# Mutational analysis of a minibinder against serine acetyltransferase

The target was serine acetyltransferase, an enzyme of cysteine biosynthesis. The site comprised its amino terminus and nearby helices, where hydrophobic and basic side chains lay together.

Target sequence: MRFFKQLKEDVDVIFDQDPAARSYVEVILTYAGLHAVWSHRLAHVFYRKKFFFIARVISQISRFFTGVEIHPGAKIGRRFFIDHGMGVVIGETCEIGDNVTIYQGVTLGGTGKEKGKRHPTLKNNVLVASGAKVLGAITIGEESKIGAGSVVLKDVPDYSTVVGIPGHVVMQNGKKIKRDLQHNKLPDPVDDCLEQLKGEIRSLKQALEEIREANANDDSNV

Starting 66-residue binder: SQEEVIERIAELFAAAYRIDERLDELAEEYEGDEEAEEEIEEAYDDLAIAFFLGFLALLAQYFASQ

In silico complex, binder last:
């Protein structure tokens, strides 16, 4: 039952994740995110068979009706949930695992001119909140969450929460990661600055002593 | 008639369902056989295309019978 099971799972995940979902008929007929996912699964089949033009046409028709742009080459796992959906962009070499959720305005995009794999990999059970940009051939580890509006440019470990621009890990394995906001406790930069100042003061004192010696010699000569 | 088209749609679903079930059985039976697994994957792809093309053709027929 793989074919119909996958289609059913795509519907079931909506009921699992969206408290507003009421009935199968309502979800199948009105949820644009579901339409985008199902359209992509068809487009991806044509893409694998090397019918690239047909695949792109299907993808663009889907984009027109749903506001969600998924390149036919993207590999998308089971139970993929797109919430709201408007403005989502998923690039050609993206790899998305199972039970991934993404919100409106999310971009899974490339950074640069490299050929081949240049888009993100999202492992299983990842959540990417609204408006986040995940860019480059980076990996988002399983069970990790990307905060709304974040710009993520580096790999994210498993079980991590990332926020900000640029994105940084604020929680890992359920524990908060404290940032040291007092950078003067870092021994290298502050200690180096102090030693440099001490050196400059020593050099100034030495230069002043040479001036004093020169003045004393002038006085003795006359 | 529209009734005939609806019955044809039901037949399409039933046929696709039987093929999907048979492919699952083959996938389990030939697990580990890479050549067989590739052929089964191609059959799943062919099923997906045939089902959607068949459904679209029946929808067109439904509206043409209006």
């Amino acid at each position: 039952m793989r074919f119909f099971k996958q289609l059913k799972e795509d519907v079931d995940v909506i009921f699992d994740q969206d408290p507003a979902a009421r009935s199968y008929v309502e979800v199948i007929l009105t949820y644009a995110g579901l339409h985008a996912v199902w359209s992509h699964r068809l487009a991806h089949v044509f893409y694998r068979k090397k019918f690239f033009f047909i695949a792109r046409v299907i993808s663009q028709i889907s984009r027109f009706f749903t506001g969600v742009e998924i390149h036919p080459g993207a590999k998308i796992g089971r139970r993929f949930f797109i919430d709201h959906g408007m403005g989502v962009v998923i690039g050609e070499t993206c790899e998305i695992g199972d039970n991934v959720t993404i919100y409106q305005g999310v971009t899974l995009g490339g950074t640069g001119k490299e050929k081949g794999k240049r888009h993100p990999t999202l492992k299983n059970n990842v959540l990417v909140a609204s408006g986040a940009k995940v860019l480059g051939a980076i990996t988002i580890g399983e069970e990790s969450k990307i905060g709304a509006g974040s710009v993520v440019l580096k790999d994210v470990p498993d079980y991590s929460t990332v926020v900000g621009i640029p994105g940084h890990v604020v929680m890992q394995n359920g524990k908060k990661i404290k940032r040291d906001l007092q950078h003067n406790k870092l021994p290298d930069p502050v200690d180096d600055c102090l030693e440099q100042l001490k050196g400059e003061i020593r050099s100034l004192k030495q230069a002043l002593e040479e001036i004093r010696e020169a003045n004393a010699n002038d006085d003795s000569n006359v | 008639s529209q009734e005939e088209v609806i019955e044809r749609i039901a037949e399409l679903f039933a046929a696709a369902y039987r093929i999907d079930e048979r492919l699952d059985e083959l996938a389990e039976e030939y697990e580990g056989d890479e050549e067989a697994e590739e052929e089964i994957e191609e059959a799943y792809d062919d099923l997906a295309i045939a089902f959607f093309l068949g459904f679209l053709a029946l929808l067109a027929q439904y509206f043409a019978s209006q």

All structures and outcomes were computed, so statements about binding are predictions rather than measurements. Each design was made by mutating the best design so far and replaced it only if predicted to bind better.

## Design 1

In Phe13→Tyr/Glu41→Trp/Asp45→Phe, Phe13 had grazed target Phe4, while Glu41 and Asp45 had formed salt bridges with target Arg2 and Arg48, respectively. The predicted interaction suffered greatly. The variant could not be placed reliably, perhaps because aromatic rings could not replace the charge pairs.

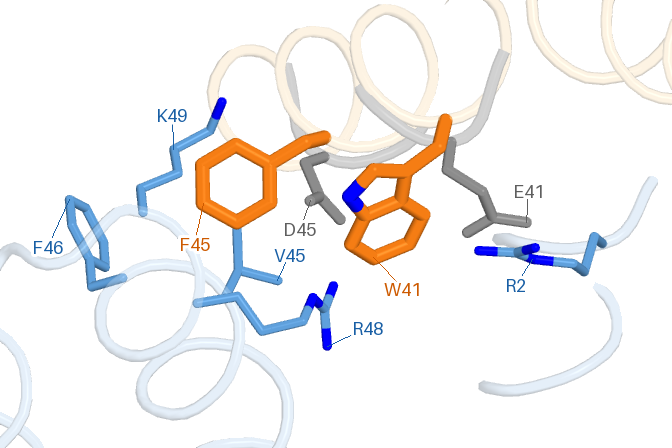
Glu41→Trp/Asp45→Phe overlaid on the earlier pose near target Arg2 and Arg48, with old side chains gray, new ones orange and target residues blue. Each close-up shows one of several predicted models, with close polar atoms joined by dashes; only those that persist from model to model count as bonds in the text.

## Design 2

Asp20→Ile/Tyr44→Trp/Ala48→Phe replaced a first-helix aspartate hydrogen-bonded to the backbone of target Arg2, Phe3 and Phe4, and second-helix residues touching target Arg2 and Phe3. Relative to the best design so far, the mutations were predicted to strongly disfavor complex formation. No credible pose emerged. Asp20 probably capped the target's first helix by accepting hydrogen bonds from exposed amides, which isoleucine cannot do.

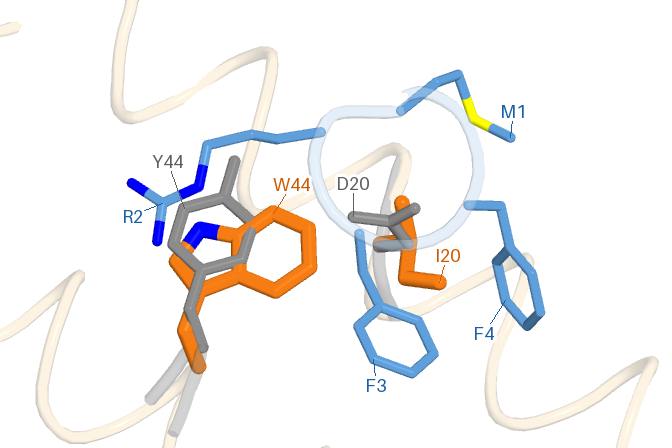
Asp20→Ile/Tyr44→Trp overlaid on the earlier pose near target Met1 to Phe4.

## Design 3

Glu21→Gln/Ala48→Glu altered residues resting against target Met1 and Phe3, respectively. This binder was predicted to bind more tightly and was carried forward. Both contacts persisted, and Glu48 also reached target Val45. A longer, acidic side chain may have suited this basic neighborhood, although neither mutation was tested alone.

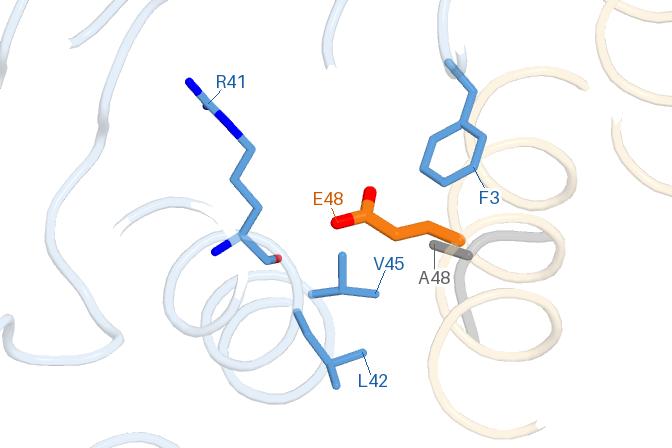
Ala48→Glu beside target Phe3, Arg41, Leu42 and Val45.

## Design 4

Asp20→Met/Glu41→Trp/Leu53→Ser removed the apparent helix cap, the partner of target Arg2 and a leucine brushing target Leu42. Carrying these mutations, the binder was severely impaired in predicted binding. Its position was unresolved, plausibly because both carboxylates had helped to secure the target's amino terminus.

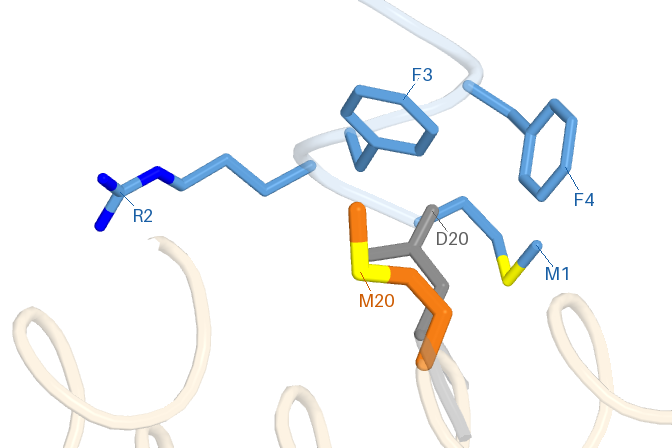
Asp20→Met overlaid on the earlier pose near target Met1 to Phe4.

## Design 5

In Gln21→Lys/Phe51→Arg, Gln21 had touched target Met1, and Phe51 had lain against target Phe3 and Phe4. Benchmarked against the best design so far, the variant ranked far lower for predicted binding. No dependable complex was obtained. Burying arginine among aromatic rings was probably costly, and added positive charge may have opposed the basic site.

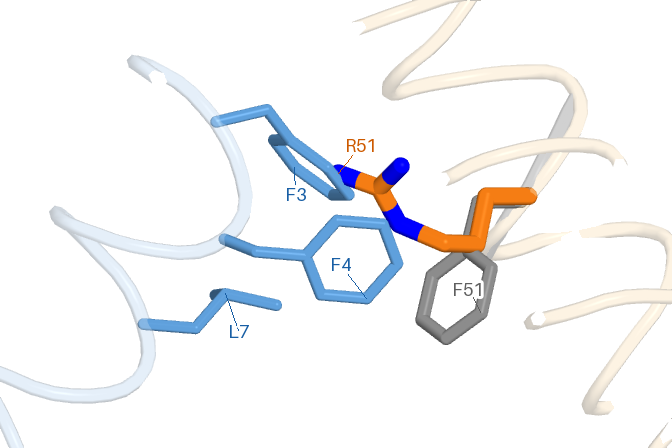
Phe51→Arg overlaid on the earlier pose near target Phe3, Phe4 and Leu7.

## Design 6

Asp20→Trp/Phe52→Ile changed the backbone-binding aspartate and a ring nestled among target Phe3, Leu7, Trp38 and Leu42. The pair appeared highly unfavorable to modeled binding. The pose was uncertain; lost hydrogen bonds, poorer hydrophobic filling or both could have been responsible.

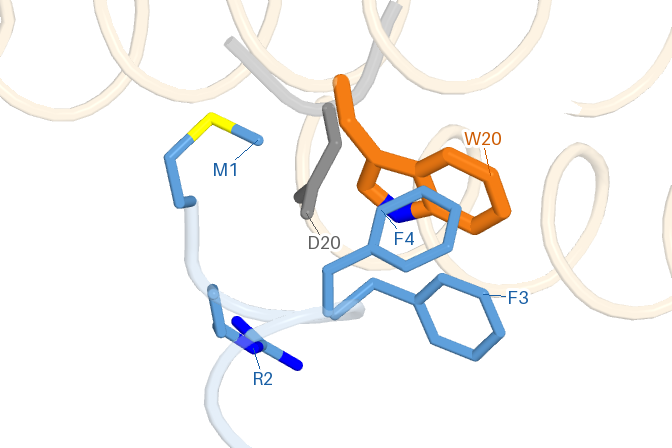
Asp20→Trp overlaid on the earlier pose near target Met1 to Phe4.

## Design 7

In Asp45→Glu/Phe51→Leu, Asp45 had paired with target Arg48 and touched target Val45 and Lys49, while Phe51 had met target Phe3 and Phe4. The computed interaction suffered badly, leaving no trustworthy pose. Because charge and hydrophobic character were conserved, side-chain length or shape probably mattered at one or both positions.

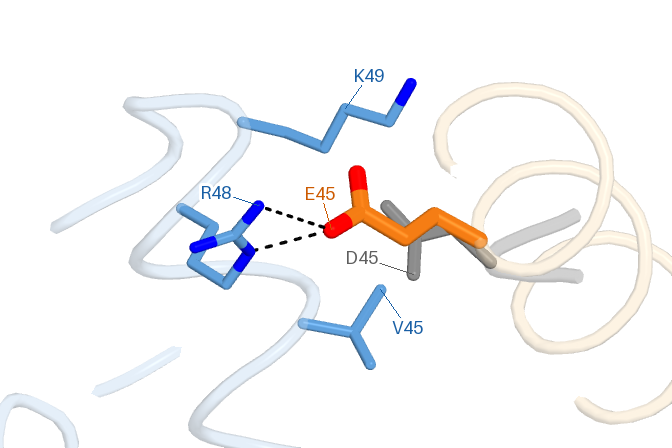
Asp45→Glu beside target Val45, Arg48 and Lys49.

## Design 8

Asp45→Met/Leu47→Tyr/Glu48→Thr replaced the partner of target Arg48 and two residues touching target Phe3. Relative to the best design so far, it was predicted to disfavor complex formation. The binder shifted, with Tyr47 meeting target Phe4 and Thr48 still touching target Phe3 and Val45. Met45 lay against target Arg48 without a salt bridge, a loss that a new bridge from binder Asp24 to target Arg2 may not have offset.

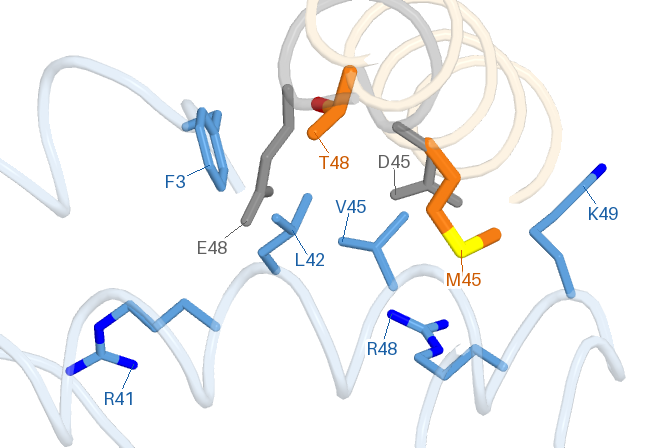
Asp45→Met/Glu48→Thr beside target Phe3, Val45, Arg48 and Lys49.

## Design 9

Asp20→Glu/Glu48→Arg lengthened the apparent cap and reversed the charge of a residue touching target Phe3 and Val45. This binder was predicted to bind far more loosely and had no well-defined placement. Glutamate may have been too long for the backbone hydrogen bonds, or arginine may have been repelled by nearby target Arg41.

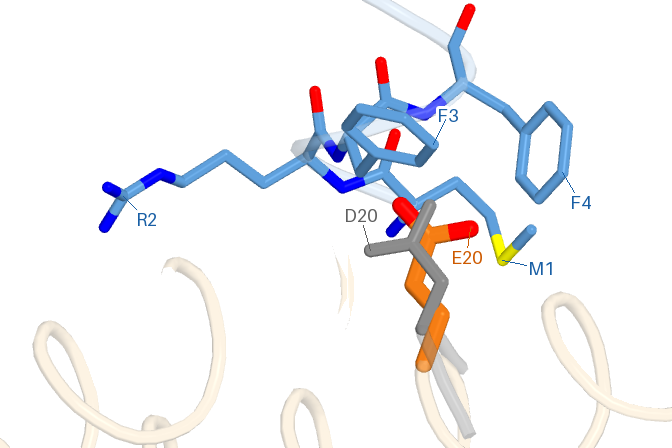
Asp20→Glu overlaid on the earlier pose near target Met1 to Phe4.

## Design 10

In Glu41→Arg/Ile49→Leu, Glu41 had paired with target Arg2, and Ile49 had contacted target Val45, Phe46 and Lys49. With both mutations, the binder was greatly impaired in computed binding. No convincing arrangement was found. Charge repulsion was a likely cause, although leucine's different branching could have contributed.

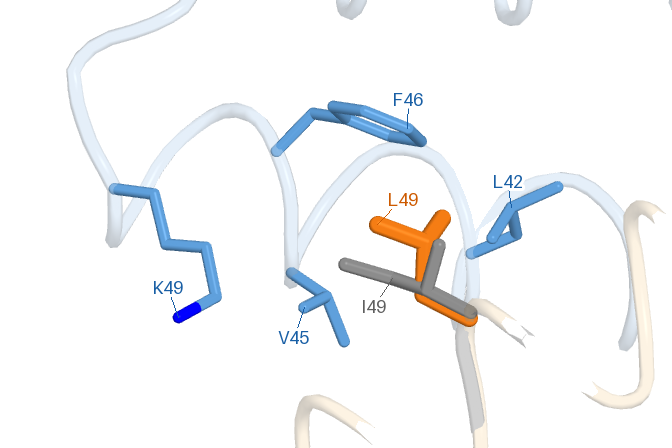
Ile49→Leu overlaid on the earlier pose near target Leu42, Val45, Phe46 and Lys49.

## Design 11

Tyr17→Arg/Ser65→Ala changed a first-helix residue touching target Met1 and Phe4 and a loop residue without persistent target contact. Against the best design so far, the variant ranked far higher for predicted binding and was retained.

Arg17 kept both neighbors, and Ala65 stayed out of the interface. Binder Ile6 and Phe13 gained contacts with target Leu29 and Trp38, respectively, while binder Ala16 and Asp20 lost packing against target Phe4. The salt bridge to target Lys49 passed from binder Asp46 to Asp45. Subtle reseating may have helped, but contacts at the mutated positions did not explain the gain.

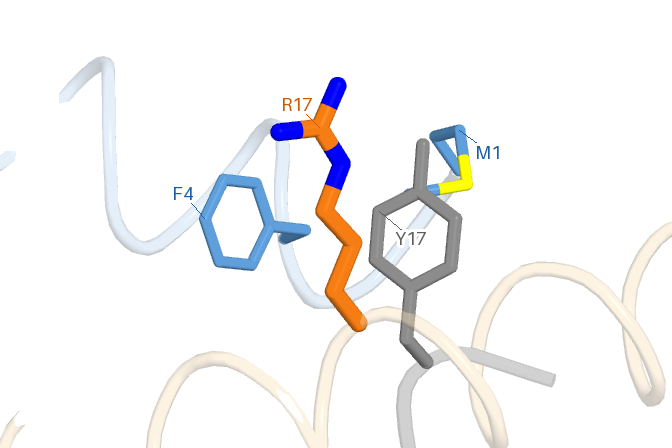
Tyr17→Arg beside target Met1 and Phe4.

## Design 12

In Ile49→Val/Tyr62→Gln, Ile49 had contacted target Leu42, Val45 and Phe46, and Tyr62 had leaned on target Leu29. The combination seemed strongly unfavorable to predicted binding. Val49 kept the same partners, whereas Gln62 made no lasting contact. Reduced hydrophobic coverage at either position could explain the decline.

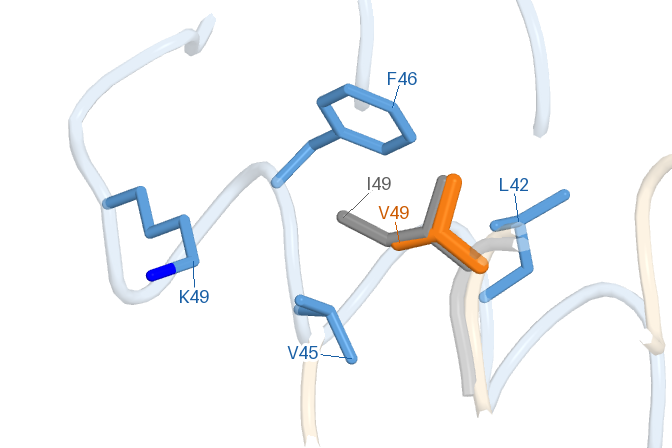
Ile49→Val beside target Leu42, Val45 and Phe46.

## Design 13

Asp45→Gln/Phe52→Trp neutralized the partner of target Arg48 and Lys49 and enlarged the ring among target Phe3, Leu7, Trp38, Arg41 and Leu42. The modeled interaction suffered severely. Trp52 retained those neighbors, but Gln45 only skimmed target Lys49. The lost salt bridges probably contributed, possibly alongside crowding by tryptophan.

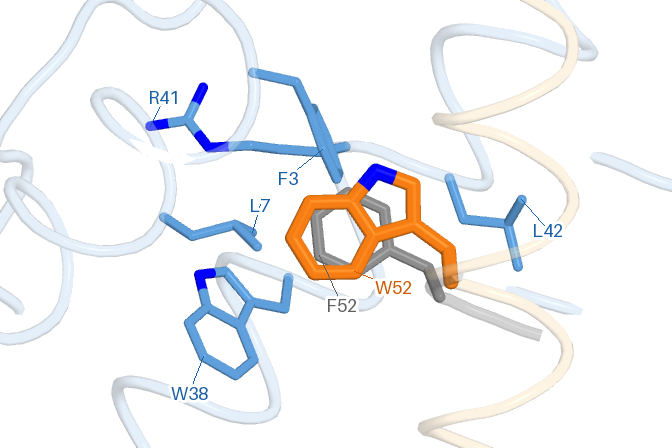
Phe52→Trp among target Phe3, Leu7, Trp38, Arg41 and Leu42.

## Design 14

In Asp24→Trp/Leu47→Met, Asp24 had hydrogen-bonded to the backbone of target Met1, and Leu47 had touched target Phe3. Relative to the best design so far, the pair was predicted to strongly disfavor complex formation. Met47 kept its contact, while Trp24 lay against target Met1 and Arg2 without the hydrogen bond. Binder Ile6 and Phe13 lost their contacts with target Leu29 and Trp38, suggesting a disturbance along the first helix.

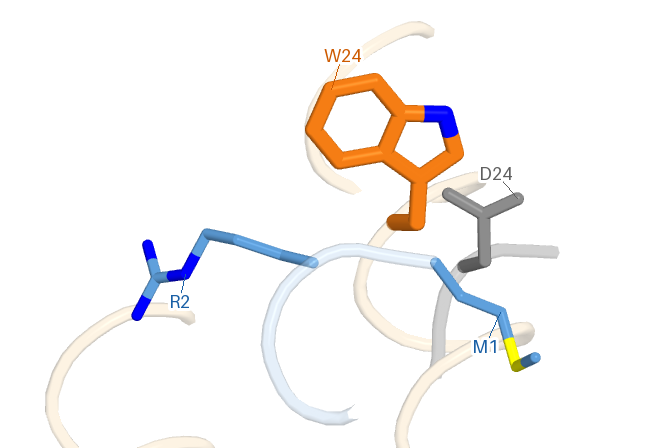
Asp24→Trp beside target Met1 and Arg2.

## Design 15

In Arg17→Tyr/Leu56→Phe/Phe63→Tyr, Arg17 had touched target Met1 and Phe4, Leu56 had met target Ser39, and Phe63 had grazed target Leu29. This binder was predicted to bind more tightly and became the best design so far.

The restored Tyr17 kept the same neighbors. Phe56 additionally reached target His35 and Trp38, Tyr63 hydrogen-bonded to the backbone of target Leu29, and binder Glu48 gained a salt bridge with target Arg41. Broader aromatic packing and the added polar contacts probably helped, although no mutation was isolated.

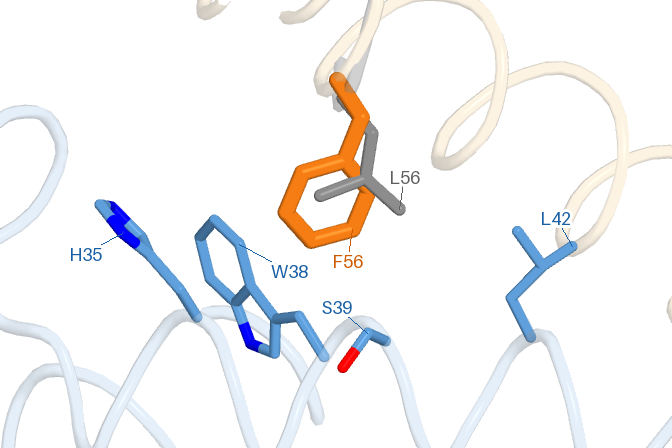
Leu56→Phe beside target His35, Trp38, Ser39 and Leu42.

## Design 16

Ile9→Val/Phe52→Trp shortened a residue lightly touching target Leu29 and enlarged the ring among target Phe3, Leu7, Trp38, Arg41 and Leu42. The pair appeared unfavorable to predicted binding. Both positions kept their contacts, but binder Glu48 lost its bridge to target Arg41, and binder Leu53 separated from target Leu42. The bulkier indole may have displaced its neighbors.

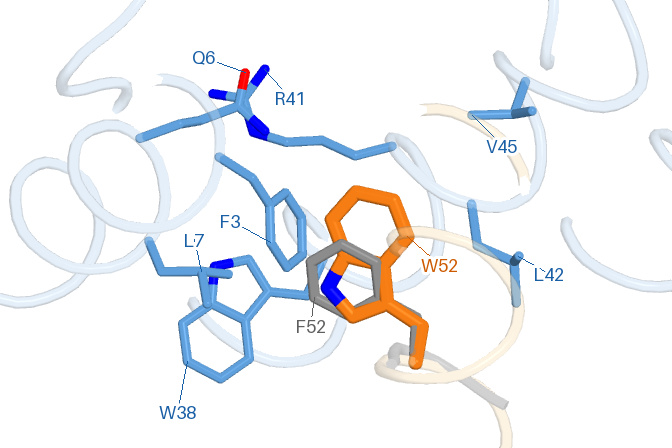
Phe52→Trp among target Phe3, Leu7, Trp38, Arg41 and Leu42.

## What the target wants from a binder

Design 15 was the best overall and ranked far above the start for predicted binding. It carried Glu21→Gln/Ala48→Glu/Leu56→Phe/Phe63→Tyr/Ser65→Ala.

Final sequence: SQEEVIERIAELFAAAYRIDQRLDELAEEYEGDEEAEEEIEEAYDDLEIAFFLGFFALLAQYYAAQ

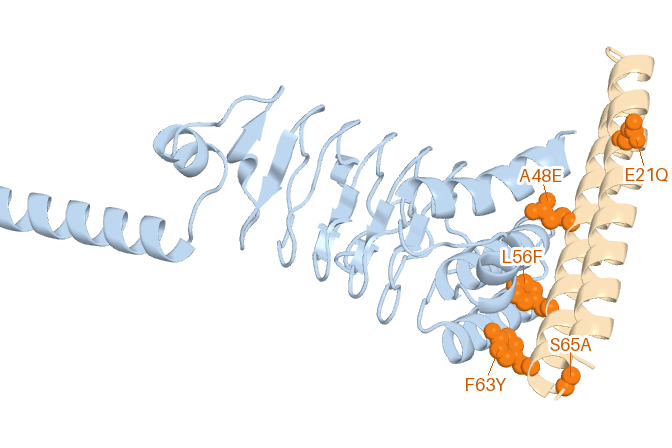
The final complex, with the target pale blue, the binder pale orange and side chains differing from the start as orange spheres.

The predictions favored a hydrophobic core edged by acids, although mutations were always combined and individual roles remain inferred. In the core, binder Phe13, Phe51, Phe52, Phe55 and Phe56 covered the surface around target Phe3, Leu7 and Trp38, with Ile49 against target Leu42, Val45 and Phe46. Tyrosines at binder positions 62 and 63 supplied packing and a backbone hydrogen bond at target Leu29.

At the edge, the predictions favored short aspartates at binder positions 20 and 24 for the target's amino-terminal backbone. They also favored binder Glu41 opposite target Arg2, Asp45 opposite target Arg48 and Lys49, and Glu48 opposite target Arg41. They argued against removing or reversing these charges, lengthening Asp20 or Asp45 even to glutamate, and replacing Ile49, Phe51 or Phe52 even with similar hydrophobic residues.